Engineer: The target is a putative restriction endonuclease domain-containing protein from Pseudomonadota: MSTAEQLQQKYTYGDYLKWPEDGRWELIDGEPYAMTAPQRLHQDIVFELSRQVGNYLQGKPCKGYTAPFDVRLPRKDEADANVETVVQPDLSVICDPTKLDKQGCRGAPDWIVEVLSPYTALKDMNTKRSLYQLHGVQEYWIIHPEDRWLLVYTLDEQGRYGQPGVFGMDEATAVQRFPDLSIDWSFMAAI

The starting design is a 65-residue minibinder: GLTPEELDKLERKLRFKLRVNYIEITENPGDEILAGEALEEFNKTIEEMKENGIDVESALEALKQ

Computed backbone of the complex, before any changes:
Amino acid sequence: MSTAEQLQQKYTYGDYLKWPEDGRWELIDGEPYAMTAPQRLHQDIVFELSRQVGNYLQGKPCKGYTAPFDVRLPRKDEADANVETVVQPDLSVICDPTKLDKQGCRGAPDWIVEVLSPYTALKDMNTKRSLYQLHGVQEYWIIHPEDRWLLVYTLDEQGRYGQPGVFGMDEATAVQRFPDLSIDWSFMAAI
Amino acid sequence: GLTPEELDKLERKLRFKLRVNYIEITENPGDEILAGEALEEFNKTIEEMKENGIDVESALEALKQ
Repeated sequence: MSTAEQLQQKYTYGDYLKWPEDGRWELIDGEPYAMTAPQRLHQDIVFELSRQVGNYLQGKPCKGYTAPFDVRLPRKDEADANVETVVQPDLSVICDPTKLDKQGCRGAPDWIVEVLSPYTALKDMNTKRSLYQLHGVQEYWIIHPEDRWLLVYTLDEQGRYGQPGVFGMDEATAVQRFPDLSIDWSFMAAI
Repeated sequence: GLTPEELDKLERKLRFKLRVNYIEITENPGDEILAGEALEEFNKTIEEMKENGIDVESALEALKQ
């Protein structure tokens, strides 16, 4: 499928499942986006976050996943084949088991964490923020690994994120959705 | 007063906040609530930079990159 063909039509999850396996893609409102290969710093962060979150979730009903992992975000009750948004969050935590199936997650995770690359940071900050607000993701973290800042968006009662919390990595960051979980950033000193 | 290390950290934080708010203002046409809130926070960030002697002009120039 050429880049020109991709830009000329809207695609669905049904189409997405047929795409070549030599690349990874996201689909946002019918528009395809190629995912770049992650760098070592990105992988260091995702791995350690997964360890801390996985330890926290042990014995609890919520499940944590790392990419590759399809999260389908339908706007309504359309069948999977017609869903126009499929994302691959670096880390997602889902507490409603009815959202989980063989192919991944259908509907908004409770918590999404994205670790930005230098080449896609601006798009990820804005496009994903609006997308996750629209679909009701309760908590969304954007991690800037080179600047060592993170943004924390949480939904208010009107379903809006508002202004994000801005945190450094010199102190632990509490997860609002899981108030007895704080992410410890001390591992960043060794990277 | 802030130590040199604390001021450096504050400057990096405020520069990062300014970039975030700028993106929210400029890349969300049609969301007046988000744009208004982001503009308000943008202006507050500028004032905090001034209060701490941080070079606002260089910060604004960096947004154009």

How does it sit?

Analyst: Its first helix lies across the target's strand residues W149, L151 and V166 and reaches a target helix at L122 and N126. The following loop and second helix meet the target's R129, R160 and Q163. Every structure and binding effect discussed here is computed, not measured.

Engineer: The first round is D31E, where the binder's loop aspartate forms a salt bridge with target R160. What happens?

Analyst: By the model, binding is about as likely as before, so the start remains the working design. The longer glutamate finds no steady partner, which suggests this bridge contributes little.

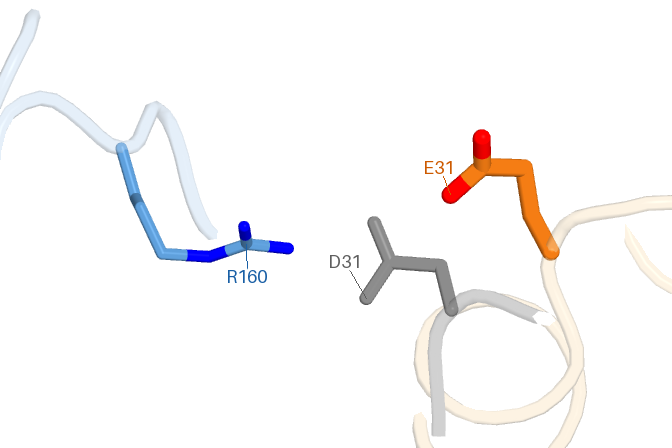
D31E beside target R160, with the old side chain gray, the new one orange and the target blue. In every panel, a dashed line is a polar contact in that particular model; some don't hold up in repeat predictions, and the text doesn't count them.

Engineer: What about I23V? That isoleucine rests against the target's L122 and N126.

Analyst: The predicted chance of binding hardly moves, and I23 stays. Valine reaches both residues plus target K123, so a smaller branched side chain seems sufficient.

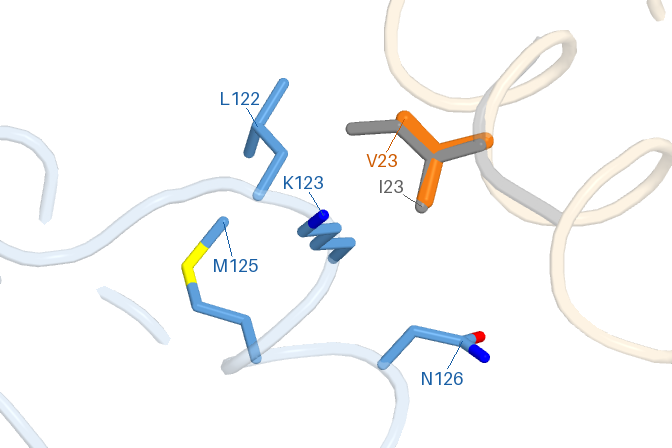
I23V with target L122, K123, M125 and N126.

Engineer: Binder K9 lies against target W149 and pairs with target D170. How does K9H fare?

Analyst: It is about equally likely to bind, by the model, and is not kept. Histidine loses the salt bridge but still covers W149, so the charge pair looks dispensable.

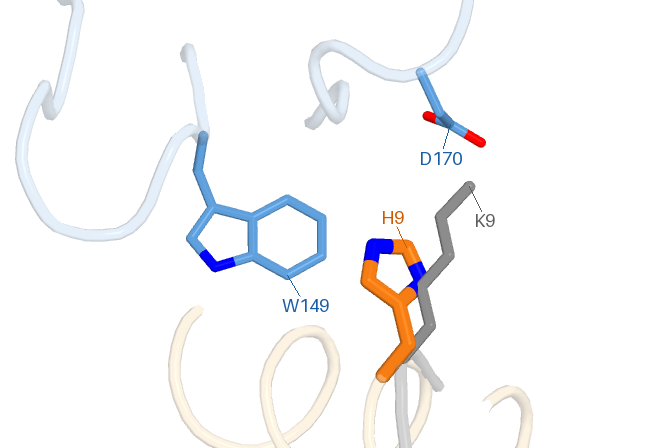
K9H with target W149 and D170.

Engineer: Next come E24N, I33L and K50E together. E24 hydrogen-bonds to target Y153 and Q163, I33 touches target R160, and K50 has no steady partner.

Analyst: This variant is less likely to bind, by the model, and is dropped. N24 and L33 only graze the target, E50 stays clear, and binder D31 loses its bridge. Asparagine may be too short for the old hydrogen bonds, though no substitution is isolated here.

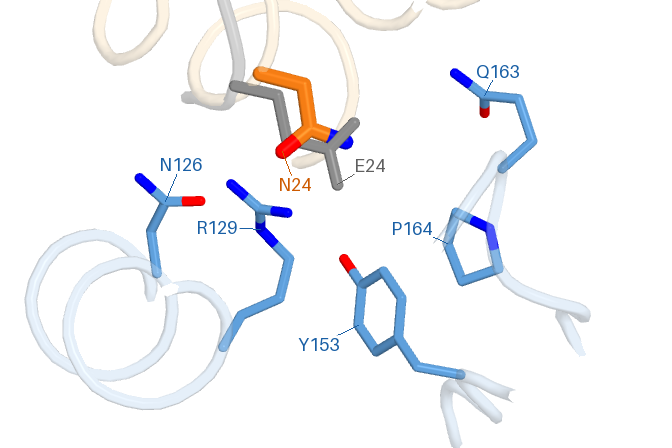
E24N with target N126, R129, Y153 and Q163.

Engineer: And K13E, where the lysine lies across the target's W149 and V166?

Analyst: The model makes binding less likely, so K13 stays. Glutamate keeps W149 but loses V166. Lysine's longer hydrocarbon stem probably spans these nonpolar residues better, and the charge reversal may also matter.

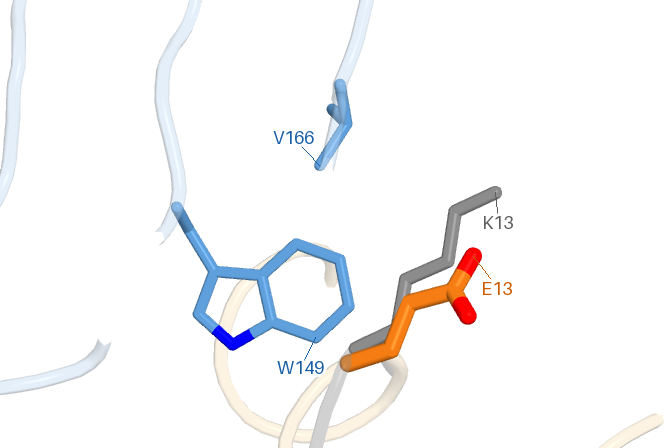
K13E with target W149 and V166.

Engineer: On the second helix, L34 leans on target R129. What does L34F do?

Analyst: The design is more likely to bind, by the model, and becomes the working design. Phenylalanine keeps R129 and adds target Y153. A broad, flat ring plausibly suits the neighboring arginine and tyrosine better than leucine does.

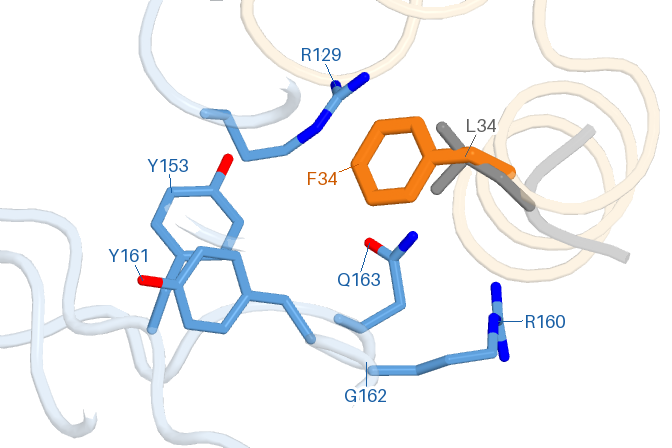
L34F with target R129, Y153 and R160 through Q163.

Engineer: Binder F16 now nestles among target H144, D147, W149, L151 and V166. What about F16Y?

Analyst: Binding is no more or less likely in the model, so F16 remains. Tyrosine keeps most of the packing and hydrogen-bonds to H144, while binder E24 loses its bond to target Y153. The shared ring probably does most of the work.

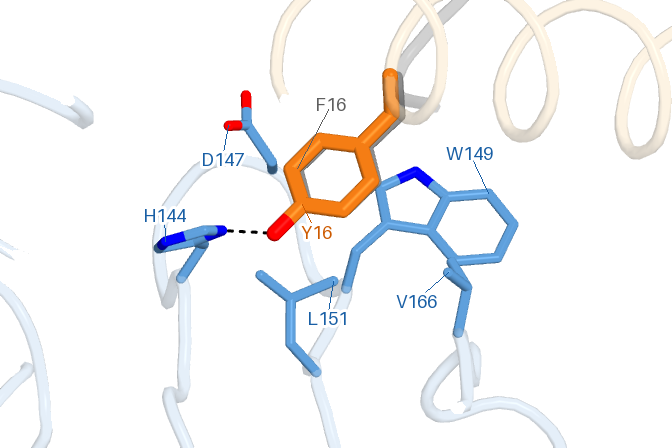
F16Y with target H144, D147, W149, L151 and V166.

Engineer: N21 just brushes target Q163. Does N21A matter?

Analyst: The modelled likelihood of binding is much the same, and alanine is not adopted. It makes no steady contact. Binder F34 also loses target Y153 here, a caution against crediting that contact alone for phenylalanine's benefit.

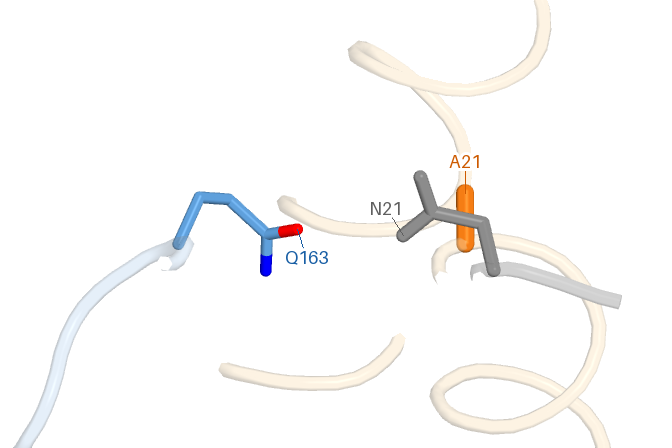
N21A with target Q163.

Engineer: This round combines I23V, E24R and F34V. I23 touches target L122. E24 now has a salt bridge to target R129 and a hydrogen bond to target Y153, and F34 rests on both.

Analyst: The combination is far less likely to bind, by the model, and is discarded. V23 holds L122, but R24 shifts to target G162, Q163 and P164, and V34 loses contact. Since I23V was harmless alone, the likelier causes are the missing ring and a positive charge near R129.

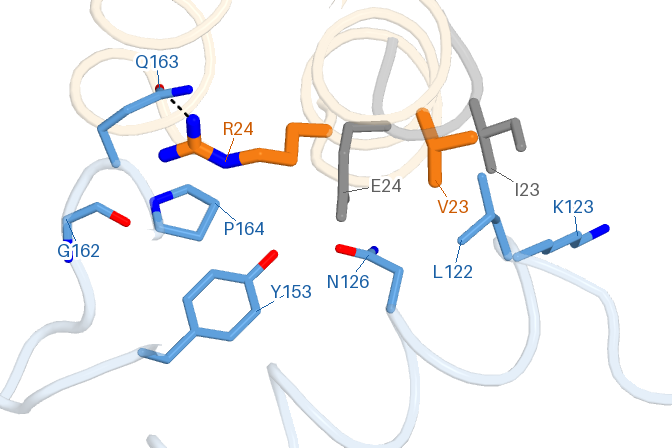
E24R and I23V with target L122, N126, Y153 and G162 through P164.

Engineer: What about E24N, F34Y and N43L? E24 and F34 both engage target R129 and Y153, while N43 has no lasting contact.

Analyst: Binding becomes less likely in the model, so none carries forward. N24 hydrogen-bonds to target Q163, Y34 lies against target R129, G162 and Q163, and L43 stays clear. Both variants containing N24 have fallen behind, which casts suspicion on it without isolating it.

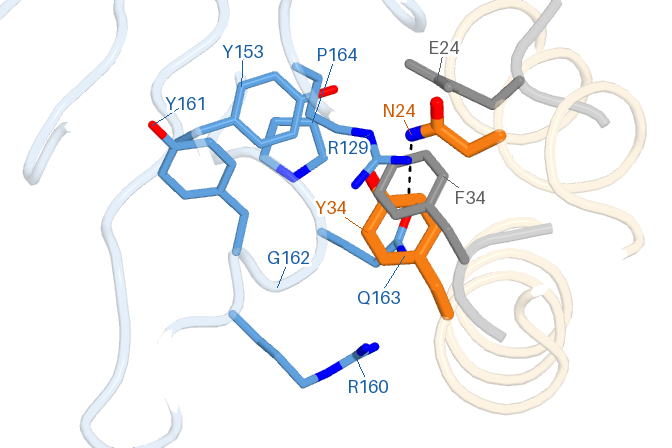
F34Y and E24N with target R129, Y153, G162 and Q163.

Engineer: Back to K9, with its contacts to target W149 and D170. How does K9A do?

Analyst: By the model it is far less likely to bind, and lysine stays. Alanine loses the bridge and scarcely reaches W149. Histidine lost the same bridge harmlessly, so uncovering the tryptophan is the probable cost.

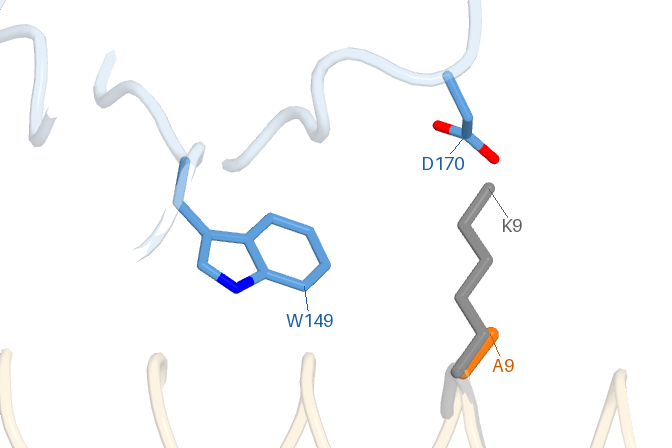
K9A with target W149 and D170.

Engineer: Now take V20F, E24Q and E27Q. On the target, V20 touches L151, E24 bonds to R129 and Y153, and E27 meets K123.

Analyst: This set is much less likely to bind, by the model, and is left behind. The binder cannot be placed reliably, so there are no new contacts to interpret. Phenylalanine might crowd L151, but removing two negative charges could also contribute.

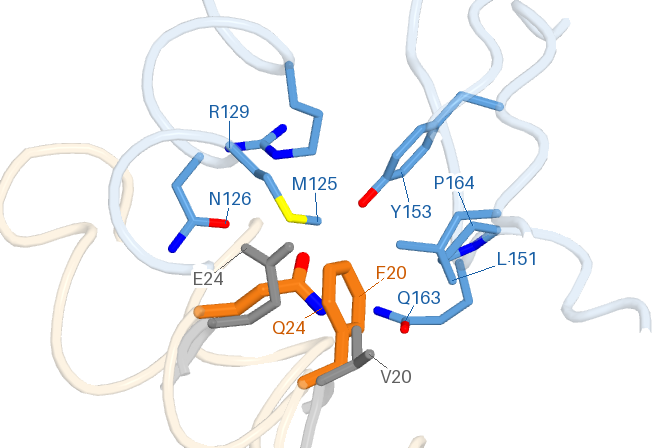
V20F and E24Q with target M125, R129, L151 and Y153.

Engineer: What does K13W do to the lysine's hold on target W149 and V166?

Analyst: Predicted binding becomes far less likely, so K13 stays again. No trustworthy bound arrangement emerges. Perhaps a rigid, bulky indole cannot fit where a flexible chain lies.

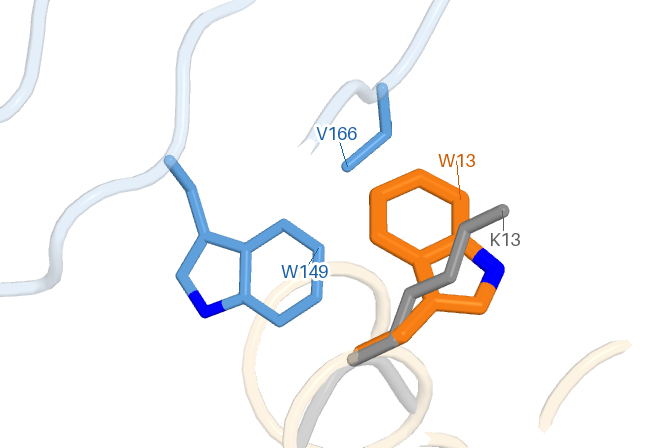
K13W laid onto the earlier design's pose, with target W149 and V166.

Engineer: Next are F16L, F34N and E41A. F16 sits in the target patch around W149, F34 on target R129 and Y153, and E41 on target Q163.

Analyst: The model finds this less likely to bind, and the working design stands. L16 gives up target H144 and D147, N34 makes only glancing contacts, and A41 still touches Q163. Losing two aromatic rings is a plausible cause, though their shares cannot be separated.

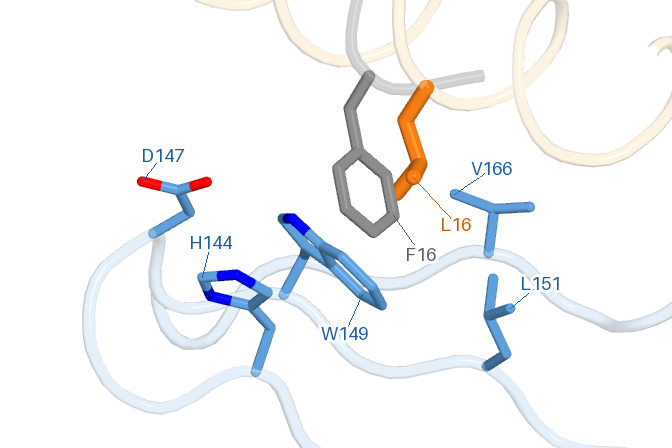
F16L with target H144, D147, W149, L151 and V166.

Engineer: And E24H alone, replacing the glutamate that bonds to target R129 and Y153?

Analyst: It is more likely to bind, by the model, and H24 joins F34 in the working design. Histidine gives up the salt bridge but hydrogen-bonds to target Y153 and Q163 and presses against Y153 and P164. Binder N28 gains hydrogen bonds to target N126 and R129. A compact polar ring seems to suit this spot because it can bond and pack at once.

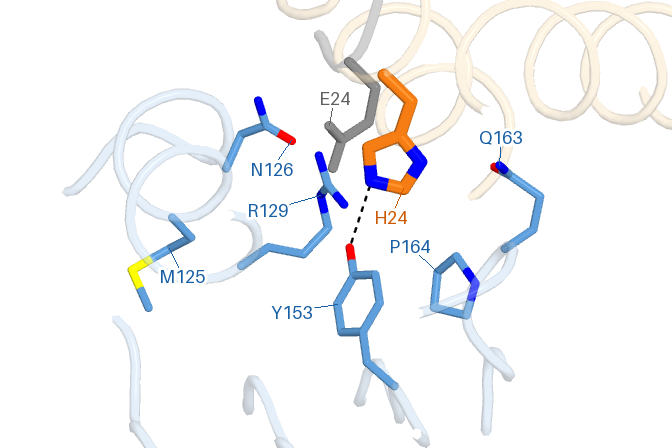
E24H with target N126, R129, Y153, Q163 and P164.

Engineer: What about N21Y, I23V and A35S? N21 grazes target Q163, I23 touches target L122 and K123, and A35 has no steady partner.

Analyst: The chance of binding is essentially unchanged in the model, so none is kept. Y21 settles against Q163 while binder E37 loses its contact there. V23 keeps both partners and S35 finds none, so the interface probably gains little overall.

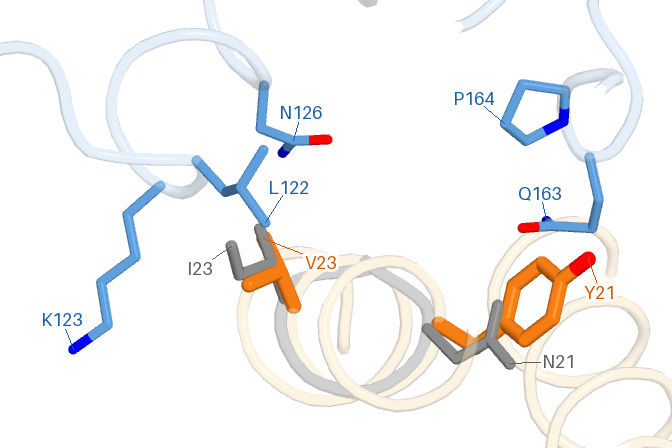
I23V and N21Y with target L122, K123, N126, Q163 and P164.

Engineer: This round has K9F, N21Y and Y22K. K9 still meets target W149 and D170, N21 skims target Q163, and Y22 has no stable contact.

Analyst: By the model, the variant is more likely to bind, and all three enter the working design. F9 trades the salt bridge for packing against target R148 alongside W149. Y21 rests on Q163, and K22 stays clear. F9 is a plausible contributor, given the earlier substitutions there, but this round cannot assign the credit.

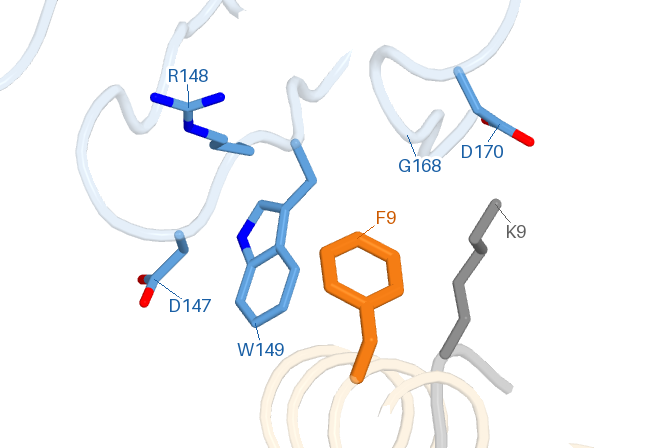
K9F with target R148, W149 and D170.

Engineer: Which design is best overall?

Analyst: That one, carrying K9F, N21Y, Y22K, E24H and L34F: GLTPEELDFLERKLRFKLRVYKIHITENPGDEIFAGEALEEFNKTIEEMKENGIDVESALEALKQ

By the model it is far more likely to bind than the start, and its interface is predicted with confidence.

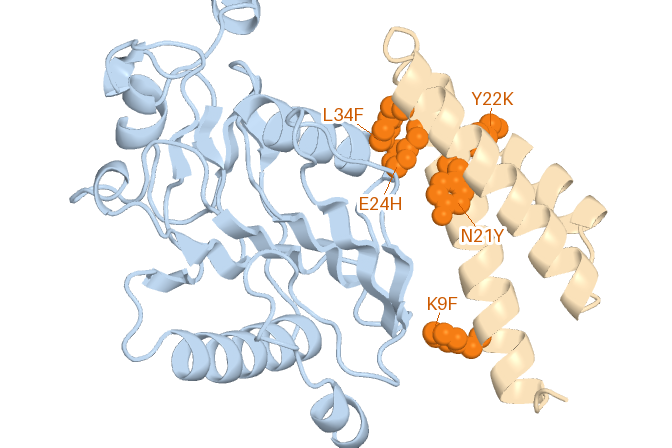
The final complex, with the target pale blue, the binder pale orange and side chains that differ from the start as orange spheres.

Engineer: So what does this target want from a binder?

Analyst: The predictions favor a first helix that covers the target's W149, L151 and V166. That means a side chain at binder position 9 large enough to lie on the tryptophan, a long, flexible lysine at 13 and an aromatic ring at 16. Further along, they favor histidine at 24 against target Y153, Q163 and P164, and phenylalanine at 34 against target R129. Isoleucine or valine serves at 23, and the salt bridges to target R160 and D170 appear optional.

They disfavor alanine at 9 and glutamate or tryptophan at 13. Less certainly, because these substitutions came in groups, they also disfavor leucine at 16, phenylalanine in place of the small valine at 20, asparagine, glutamine or arginine at 24, and small side chains at 34.